The target was the POTRA domain of cell division protein FtsQ from Zymomonas mobilis subsp. mobilis.

Target sequence (residues cited without a prefix): FSVRHVEIVGLHHMDRQAIYDIASTQQNLAMPLVDLNAIRDRLLRFGWIEDARVSRRWPDTLVVDIVER

Starting antibody Fv (heavy chain H: and light chain L:, each numbered sequentially): VH: QVQLVQSGAEVKKPGASVKVSCKASGYTFTDYNINWMRQAPGQGLEWMGWIVPLKRRTTYADKFQGRVTFTLDTSISTAYMELSRLRSDDTAVYYCARDVAKGSKEALDYWGQGTLVTVSS VL: DVVMTQSPLSLPVTLGQPASISCRSSQSLLSGLGNNFLHWYLQKPGQSPQLLIYLGSNRFSGVPDRFSGSGSGTDFTLKISRVEAEDVGVYYCMQGLHSPLTFGQGTKLEIK

Computed backbone of the complex, before any changes:
Amino acid sequence: FSVRHVEIVGLHHMDRQAIYDIASTQQNLAMPLVDLNAIRDRLLRFGWIEDARVSRRWPDTLVVDIVER
Amino acid sequence: QVQLVQSGAEVKKPGASVKVSCKASGYTFTDYNINWMRQAPGQGLEWMGWIVPLKRRTTYADKFQGRVTFTLDTSISTAYMELSRLRSDDTAVYYCARDVAKGSKEALDYWGQGTLVTVSS
Amino acid sequence: DVVMTQSPLSLPVTLGQPASISCRSSQSLLSGLGNNFLHWYLQKPGQSPQLLIYLGSNRFSGVPDRFSGSGSGTDFTLKISRVEAEDVGVYYCMQGLHSPLTFGQGTKLEIK
Repeated sequence: FSVRHVEIVGLHHMDRQAIYDIASTQQNLAMPLVDLNAIRDRLLRFGWIEDARVSRRWPDTLVVDIVER
Repeated sequence: QVQLVQSGAEVKKPGASVKVSCKASGYTFTDYNINWMRQAPGQGLEWMGWIVPLKRRTTYADKFQGRVTFTLDTSISTAYMELSRLRSDDTAVYYCARDVAKGSKEALDYWGQGTLVTVSS
Repeated sequence: DVVMTQSPLSLPVTLGQPASISCRSSQSLLSGLGNNFLHWYLQKPGQSPQLLIYLGSNRFSGVPDRFSGSGSGTDFTLKISRVEAEDVGVYYCMQGLHSPLTFGQGTKLEIK
């Protein structure tokens, strides 16, 4: 299965599109090949993000859970 | 107008440390990340890492992990890069550059003038 | 690491003629929003790099419209429609997505 969807949760103030722009760079990769830590590390460049968690929800979804400051 | 002004050139012996400063003006210092790059004479650009001012969160390229430290003094809008255990192949011009942490711009839009660090016996 | 490969590495050009520089990324830089995390810089002799094009095709403030960027995913091109004397220097592509950030080798543009 390939990544078809990116679900973002935990946003209250940050621009959803900016988060999606990063997380969606791995769309159409096979689900096991997605580098979850790379996405997390890239998202942590945003100063308003306290923490980020990126996980797989089979068969085709990445879940991005954001904790804002 | 946005400016990044770096400290002056340094000459060091192998085994010493160097600390380069990068003073920012013309913008809100904590809204942007600071990246550090270097360029050996006649060579290309090499990314060393970045620091997020709001969180003081750092990422170092693996090559420099354990030898480089990024710090800030937000009261004077200044970033610092310290490189320890210097070797002759650390001779380079070191640059700071601003990275847009907000929005969708992920470019290094403004650069400091560069700081030449020469490491020789 | 993501490898950024530029060609040519040396580009002699006659004043007033077009120039084209290629940059290839070892991994895709494209997002689901259609943004490419690929940027172009010019380093004029004796100066620090300056941003020309960001996100594949957007001219940075103050950059003349004779500069344009195109491409998507892994293959990108910087074009100069009419080379001027002030365009002399080394052009770098950079990917801003994958850690570590990486630059191409540089393309030295010279006037014949």

All structures and outcomes here came from computation, and none reflects a measured affinity.

The first mutant combined H:p.Arg57Tyr and H:p.Ala101Leu, which pushed predicted binding downward. In CDR-H2, H:Arg57 had hydrogen-bonded to the backbone of Leu44, Ile49 and Glu50, whereas tyrosine kept only the packing against Leu44. H:Lys55 picked up backbone bonds nearby but gave up its salt bridge to Glu50, and the new leucine in CDR-H3 merely grazed the target. Losing arginine's reach and hydrogen-bond donors was a plausible cost, although the leucine may have contributed. The starting design remained the current lead.

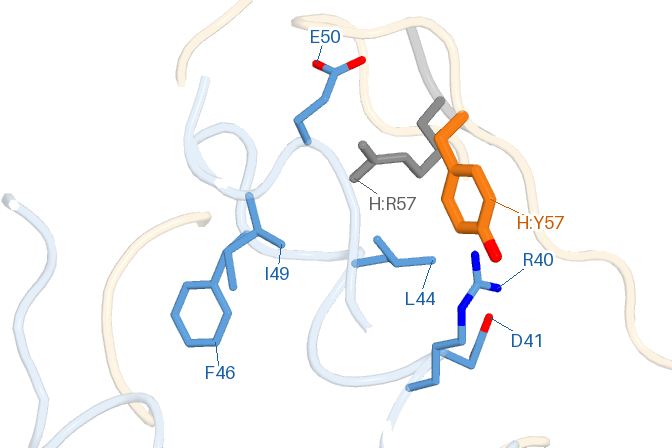
H:p.Arg57Tyr near Leu44, Ile49 and Glu50, with the old side chain in gray, the new one in orange and target residues in blue. Throughout, dashed lines are the polar contacts of just the one model drawn; the description keeps to bonds found in a majority of the models.

Applied to the starting design, H:p.Leu54Trp was predicted to be slightly beneficial for binding. The CDR-H2 leucine had rested against Gly47, Trp48 and Arg69. The indole lay against Glu50 and Arg69, and the backbone of H:Thr30 gained a hydrogen bond to Arg69. A broad ring probably suited those long side chains, though some contacts elsewhere, including the bond from L:Gly32 to Ser24, disappeared. This mutant became the current lead.

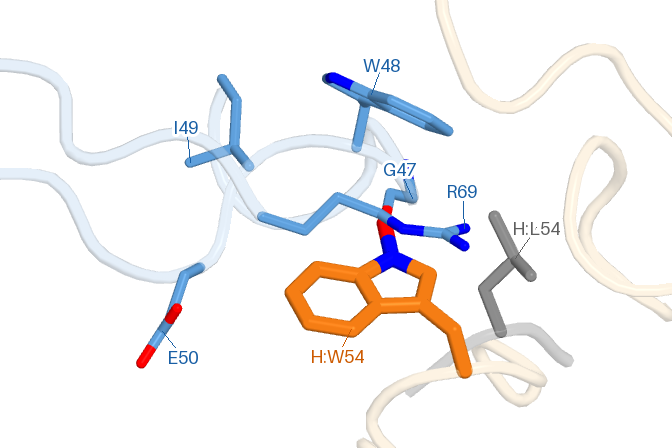
H:p.Leu54Trp beside target residues Gly47, Trp48, Glu50 and Arg69.

For H:p.Trp50Tyr with L:p.Gly96Gln, the model expected binding to rise. In CDR-H2, tryptophan had touched Leu44 and Arg45, and the smaller tyrosine retained only Arg45. In CDR-L3, glutamine made the same backbone hydrogen bond to Arg42 as glycine had. The contacts did not explain the gain or assign it to either mutation. Both were carried forward.

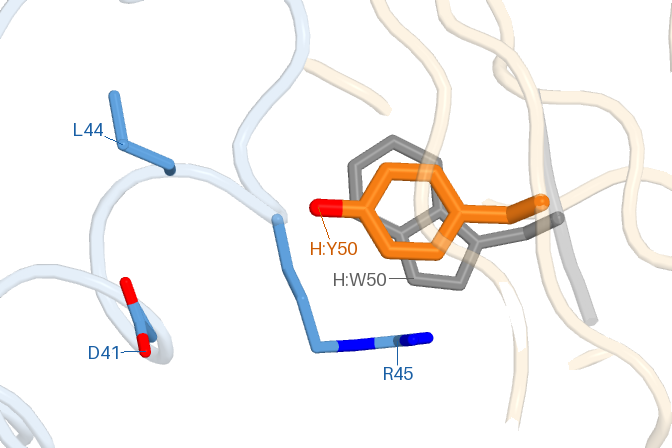
H:p.Trp50Tyr with target residues Asp41, Leu44 and Arg45.

Together, H:p.Asn33Trp and H:p.Tyr50Val drove predicted binding far downward. In the current lead, H:Asn33 of CDR-H1 hydrogen-bonded to the backbone of Arg45, while H:Tyr50 packed against the same residue. The mutant could not be placed reliably on the target, so its contacts were unknown. Replacing a small polar group with a bulky one while removing a ring may have spoiled the fit around Arg45.

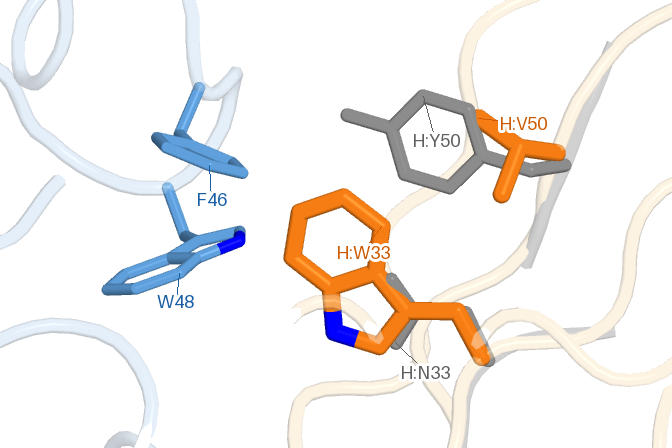
H:p.Asn33Trp and H:p.Tyr50Val near target residues Phe46 and Trp48, with the old binder superposed on the new pose.

The pair H:p.Trp54Leu and L:p.Gly32Ser was predicted to be severely detrimental to binding. H:Trp54 had been hydrogen-bonded to the Gly47 backbone, and the backbone of L:Gly32 in CDR-L1 to Asp21 and Gln27. No trustworthy pose emerged for comparison. Since leucine at H:54 had been only slightly inferior earlier, suspicion fell on the serine, which might disturb a loop shape that glycine allows, but it was not tested alone.

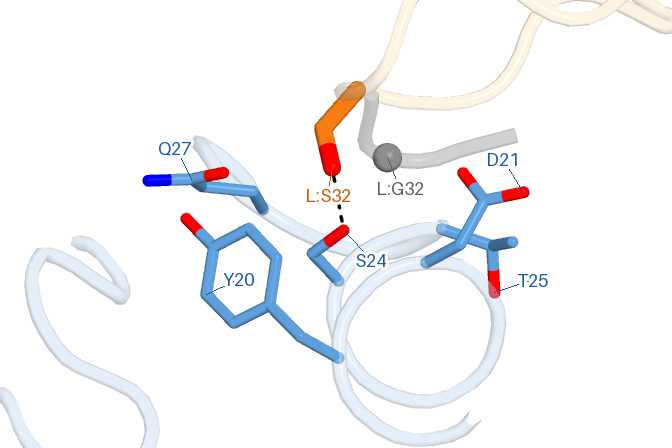
L:p.Gly32Ser beside target residues Asp21, Ser24 and Gln27.

For H:p.Ala101Val, binding was expected to hold. Alanine had made main-chain hydrogen bonds with Gly47 and Trp48, while valine leaned on Phe46 instead. Elsewhere, H:Asp31 gained contact with Trp48 and H:Glu106 lost a salt bridge to Arg45. The exchange looked roughly even, and the current lead kept its alanine.

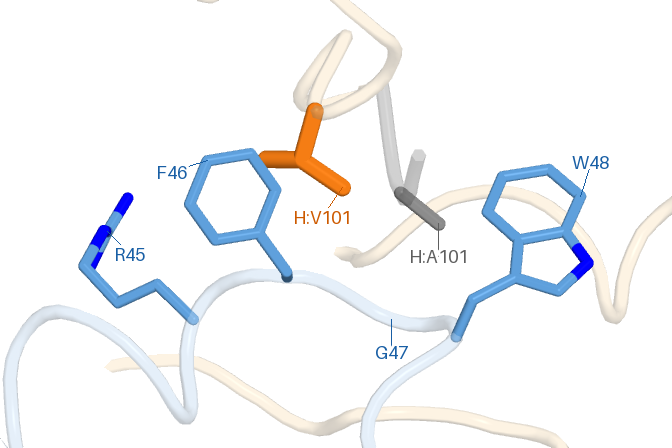
H:p.Ala101Val with target residues Phe46, Gly47 and Trp48.

Combining H:p.Trp54Met with H:p.Ser104Gln pushed computed binding downward. Methionine packed against Gly47, Trp48 and Arg69 but lacked the tryptophan's hydrogen bond to Gly47, while the CDR-H3 glutamine settled against Ala18, which serine had scarcely reached. The bond from H:Thr30 to Arg69 was lost, and H:Lys55 came close to that arginine. Repulsion between those positive charges may have hurt, though neither mutation could be singled out.

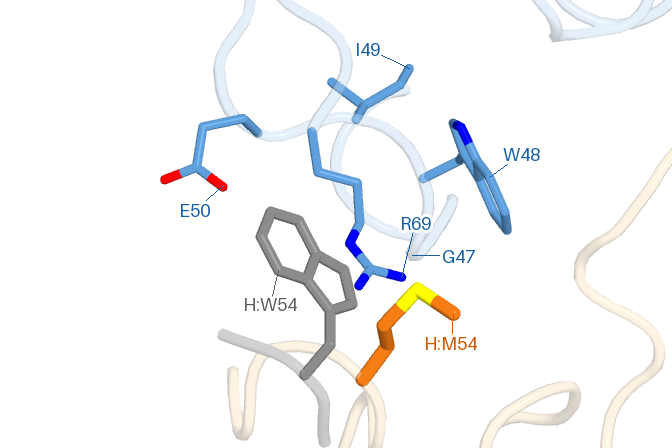
H:p.Trp54Met beside target residues Gly47, Trp48, Glu50 and Arg69.

Applied to the current lead, L:p.Gln96Asp and L:p.His98Tyr were predicted to benefit binding. Where glutamine had offered only a backbone bond to Arg42, aspartate formed salt bridges and backbone hydrogen bonds with both Arg42 and Arg45. Tyrosine packed against Ala38, where histidine had found no stable partner. A carboxylate was a natural match for arginines on neighboring helical turns, but the two CDR-L3 mutations were not separated. CDR-H3 also changed contacts: H:Val100 met Arg45 and Phe46, H:Lys102 bonded to the His13 backbone, and H:Ala101 released Gly47 and Trp48. This mutant became the current lead.

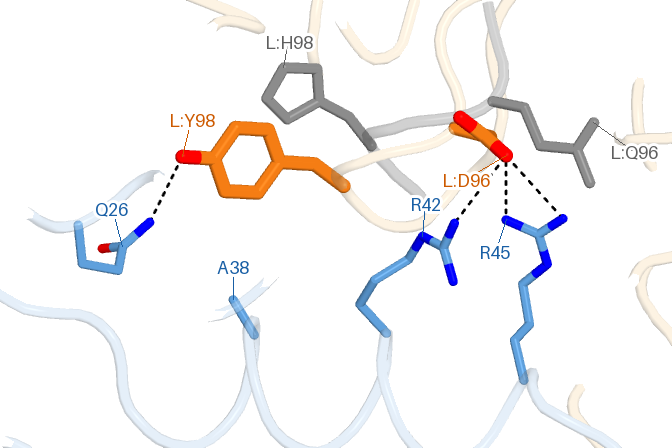
L:p.Gln96Asp and L:p.His98Tyr with target residues Ala38, Arg42 and Arg45.

For H:p.Tyr50Gln, the model expected binding to fall. Glutamine still packed against Arg45 and even added a hydrogen bond to it, but H:Asn33 lost its bond to that residue's backbone, as did H:Arg57 with Ile49 and H:Lys102 with His13. An aromatic face against the arginine apparently supported the site better than a flexible amide.

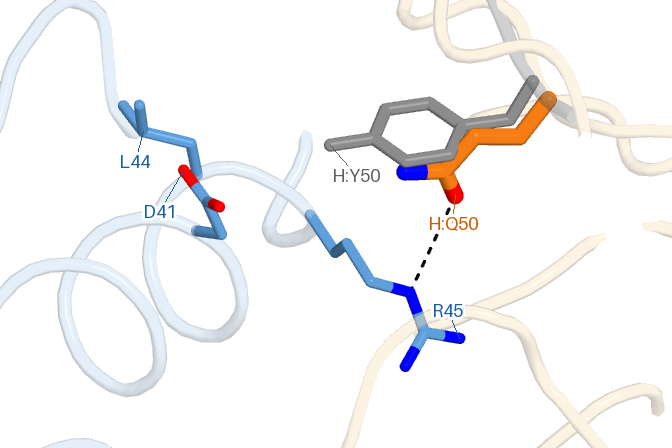
H:p.Tyr50Gln near target residues Asp41, Leu44 and Arg45.

Basically, H:p.Ala101Val with L:p.Leu30Ser left predicted binding where it was. Alanine had only brushed Phe46, and valine made main-chain bonds with Gly47 and Trp48, perhaps offset by losses such as the contact between H:Val100 and Arg45. In CDR-L1, leucine and serine alike hardly touched Thr25, suggesting a peripheral position. Neither mutation was kept.

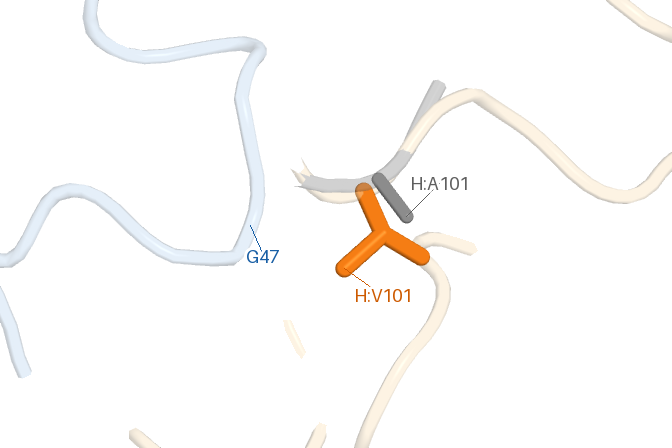
H:p.Ala101Val beside target residue Gly47.

On its own, H:p.Ala101Ile was predicted to be detrimental to binding. Unlike the alanine it replaced, isoleucine packed against Gly47 and Trp48 and bonded to their backbone. However, neighboring H:Val100 came off Arg45 and Phe46, and H:Arg57 lost its bond to Glu50. With valine tolerated, the larger side chain may have exceeded what the loop could comfortably accommodate.

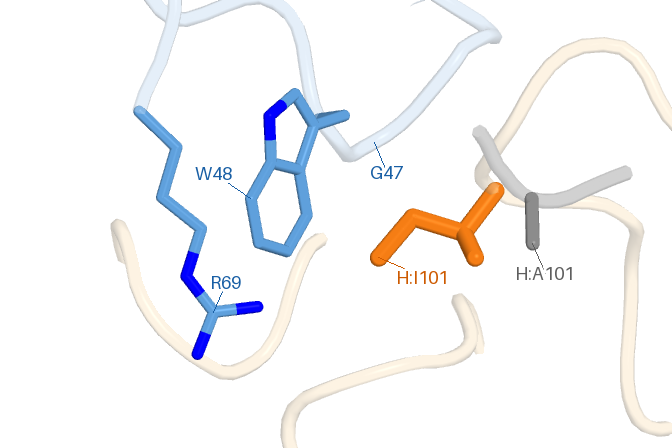
H:p.Ala101Ile with target residues Gly47, Trp48 and Arg69.

For H:p.Asn33Met with H:p.Lys55His, binding was expected to fall steeply. The asparagine had bonded to the backbone of Arg45 and the lysine to that of Glu50, but the mutant's pose was too uncertain to interpret. Methionine cannot reproduce an amide's hydrogen bonding, and this was another large drop involving H:Asn33, although each came with a partner mutation.

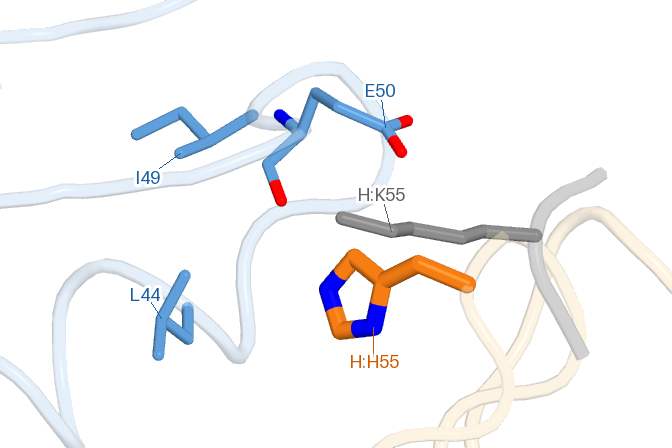
H:p.Lys55His near target residues Leu44, Ile49 and Glu50.

Pairing H:p.Tyr50Trp with L:p.Leu101Phe sent modelled binding sharply downward. Tryptophan touched Leu44 as well as Arg45, and phenylalanine in CDR-L3 packed against Arg45 as leucine had. Meanwhile, H:Lys102 lost its hold on His13 and Met14. Enlarging both residues around one arginine may have crowded it, though the local contacts did not account for so large a drop.

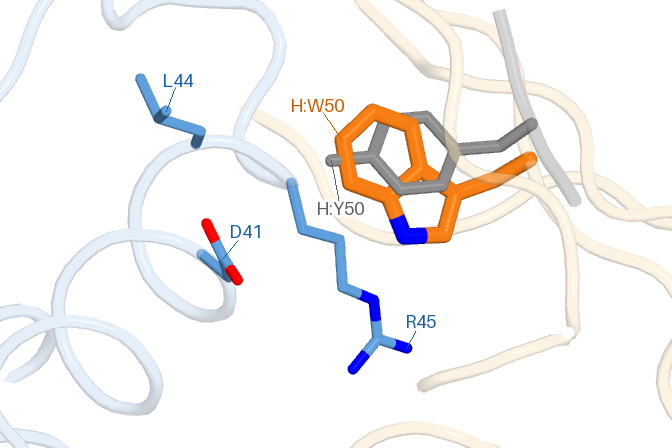
H:p.Tyr50Trp beside target residues Asp41, Leu44 and Arg45.

The combination of H:p.Trp54Met and H:p.Ala101Val was predicted to be neutral for binding. Of the tryptophan's contacts with Gly47, Glu50 and Arg69, methionine retained only Arg69, and valine made no persistent contact. The thinner interface did not explain the unchanged outcome. Methionine was evidently tolerable here, so its earlier setback may have depended on H:p.Ser104Gln or on the different background. The current lead stood.

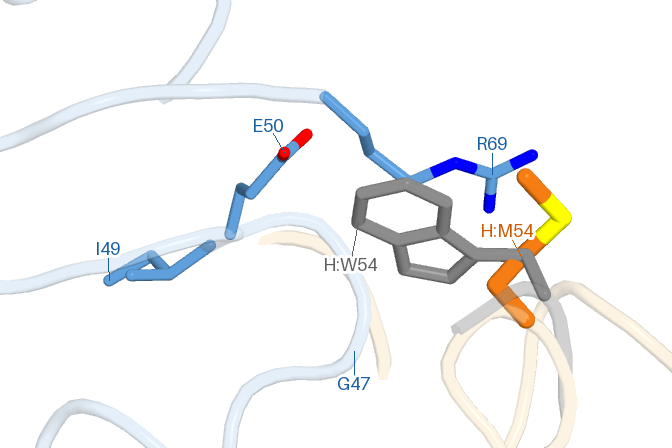
H:p.Trp54Met with target residues Gly47, Glu50 and Arg69.

For H:p.Tyr50Trp with L:p.Leu30Ser, the model expected binding to fall. Tryptophan again added Leu44 to the contact with Arg45, while serine, like leucine, only skimmed Thr25. Contacts of H:Val100 with Arg45, H:Lys102 with His13 and L:Tyr98 with Ala38 were lost. Because the serine had already appeared in a neutral mutant, the larger ring was the likelier cause.

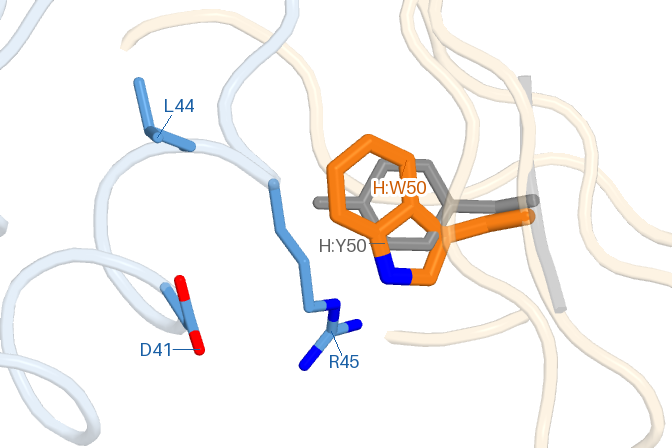
H:p.Tyr50Trp near target residues Asp41, Leu44 and Arg45.

The best design overall was the eighth mutant, which differed from the start by H:p.Trp50Tyr, H:p.Leu54Trp, L:p.Gly96Asp and L:p.His98Tyr. Its interface was modelled with confidence, and its predicted binding was far better than that of the starting design.

Its sequence: VH: QVQLVQSGAEVKKPGASVKVSCKASGYTFTDYNINWMRQAPGQGLEWMGYIVPWKRRTTYADKFQGRVTFTLDTSISTAYMELSRLRSDDTAVYYCARDVAKGSKEALDYWGQGTLVTVSS VL: DVVMTQSPLSLPVTLGQPASISCRSSQSLLSGLGNNFLHWYLQKPGQSPQLLIYLGSNRFSGVPDRFSGSGSGTDFTLKISRVEAEDVGVYYCMQDLYSPLTFGQGTKLEIK

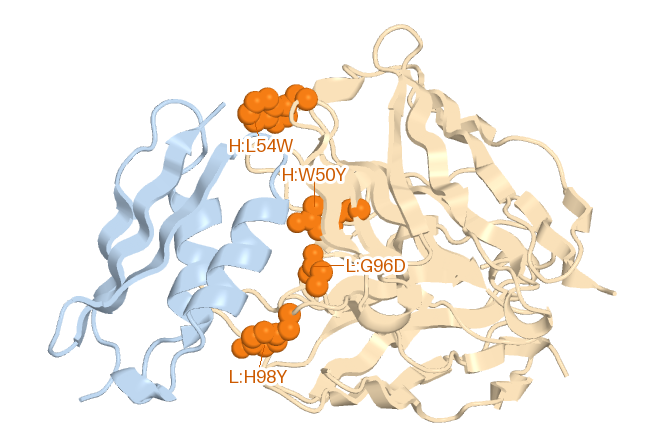
The final complex, with the target in pale blue, the binder in pale orange and the side chains that differ from the start as orange spheres.

The predictions favored a binder built around the target's Arg42 and Arg45: carboxylates at L:96 and H:99 for salt bridges, tyrosine at H:50 and leucine at L:101 for packing, and asparagine at H:33 for the Arg45 backbone. Beside this center, they favored arginine at H:57 to bond with the backbone of Leu44, Ile49 and Glu50, tyrosine at L:98 against Ala38 and, mildly, tryptophan at H:54 against Glu50 and Arg69. The best design also kept H:Lys55 at Glu50 and L:Gly32 in the loop covering Asp21. The predictions disfavored glutamine at H:50 and isoleucine at H:101, and, on the less direct evidence of paired mutations, extra bulk around Arg45 at H:33, H:50 or L:101 and replacement of H:Lys55, H:Arg57 or L:Gly32.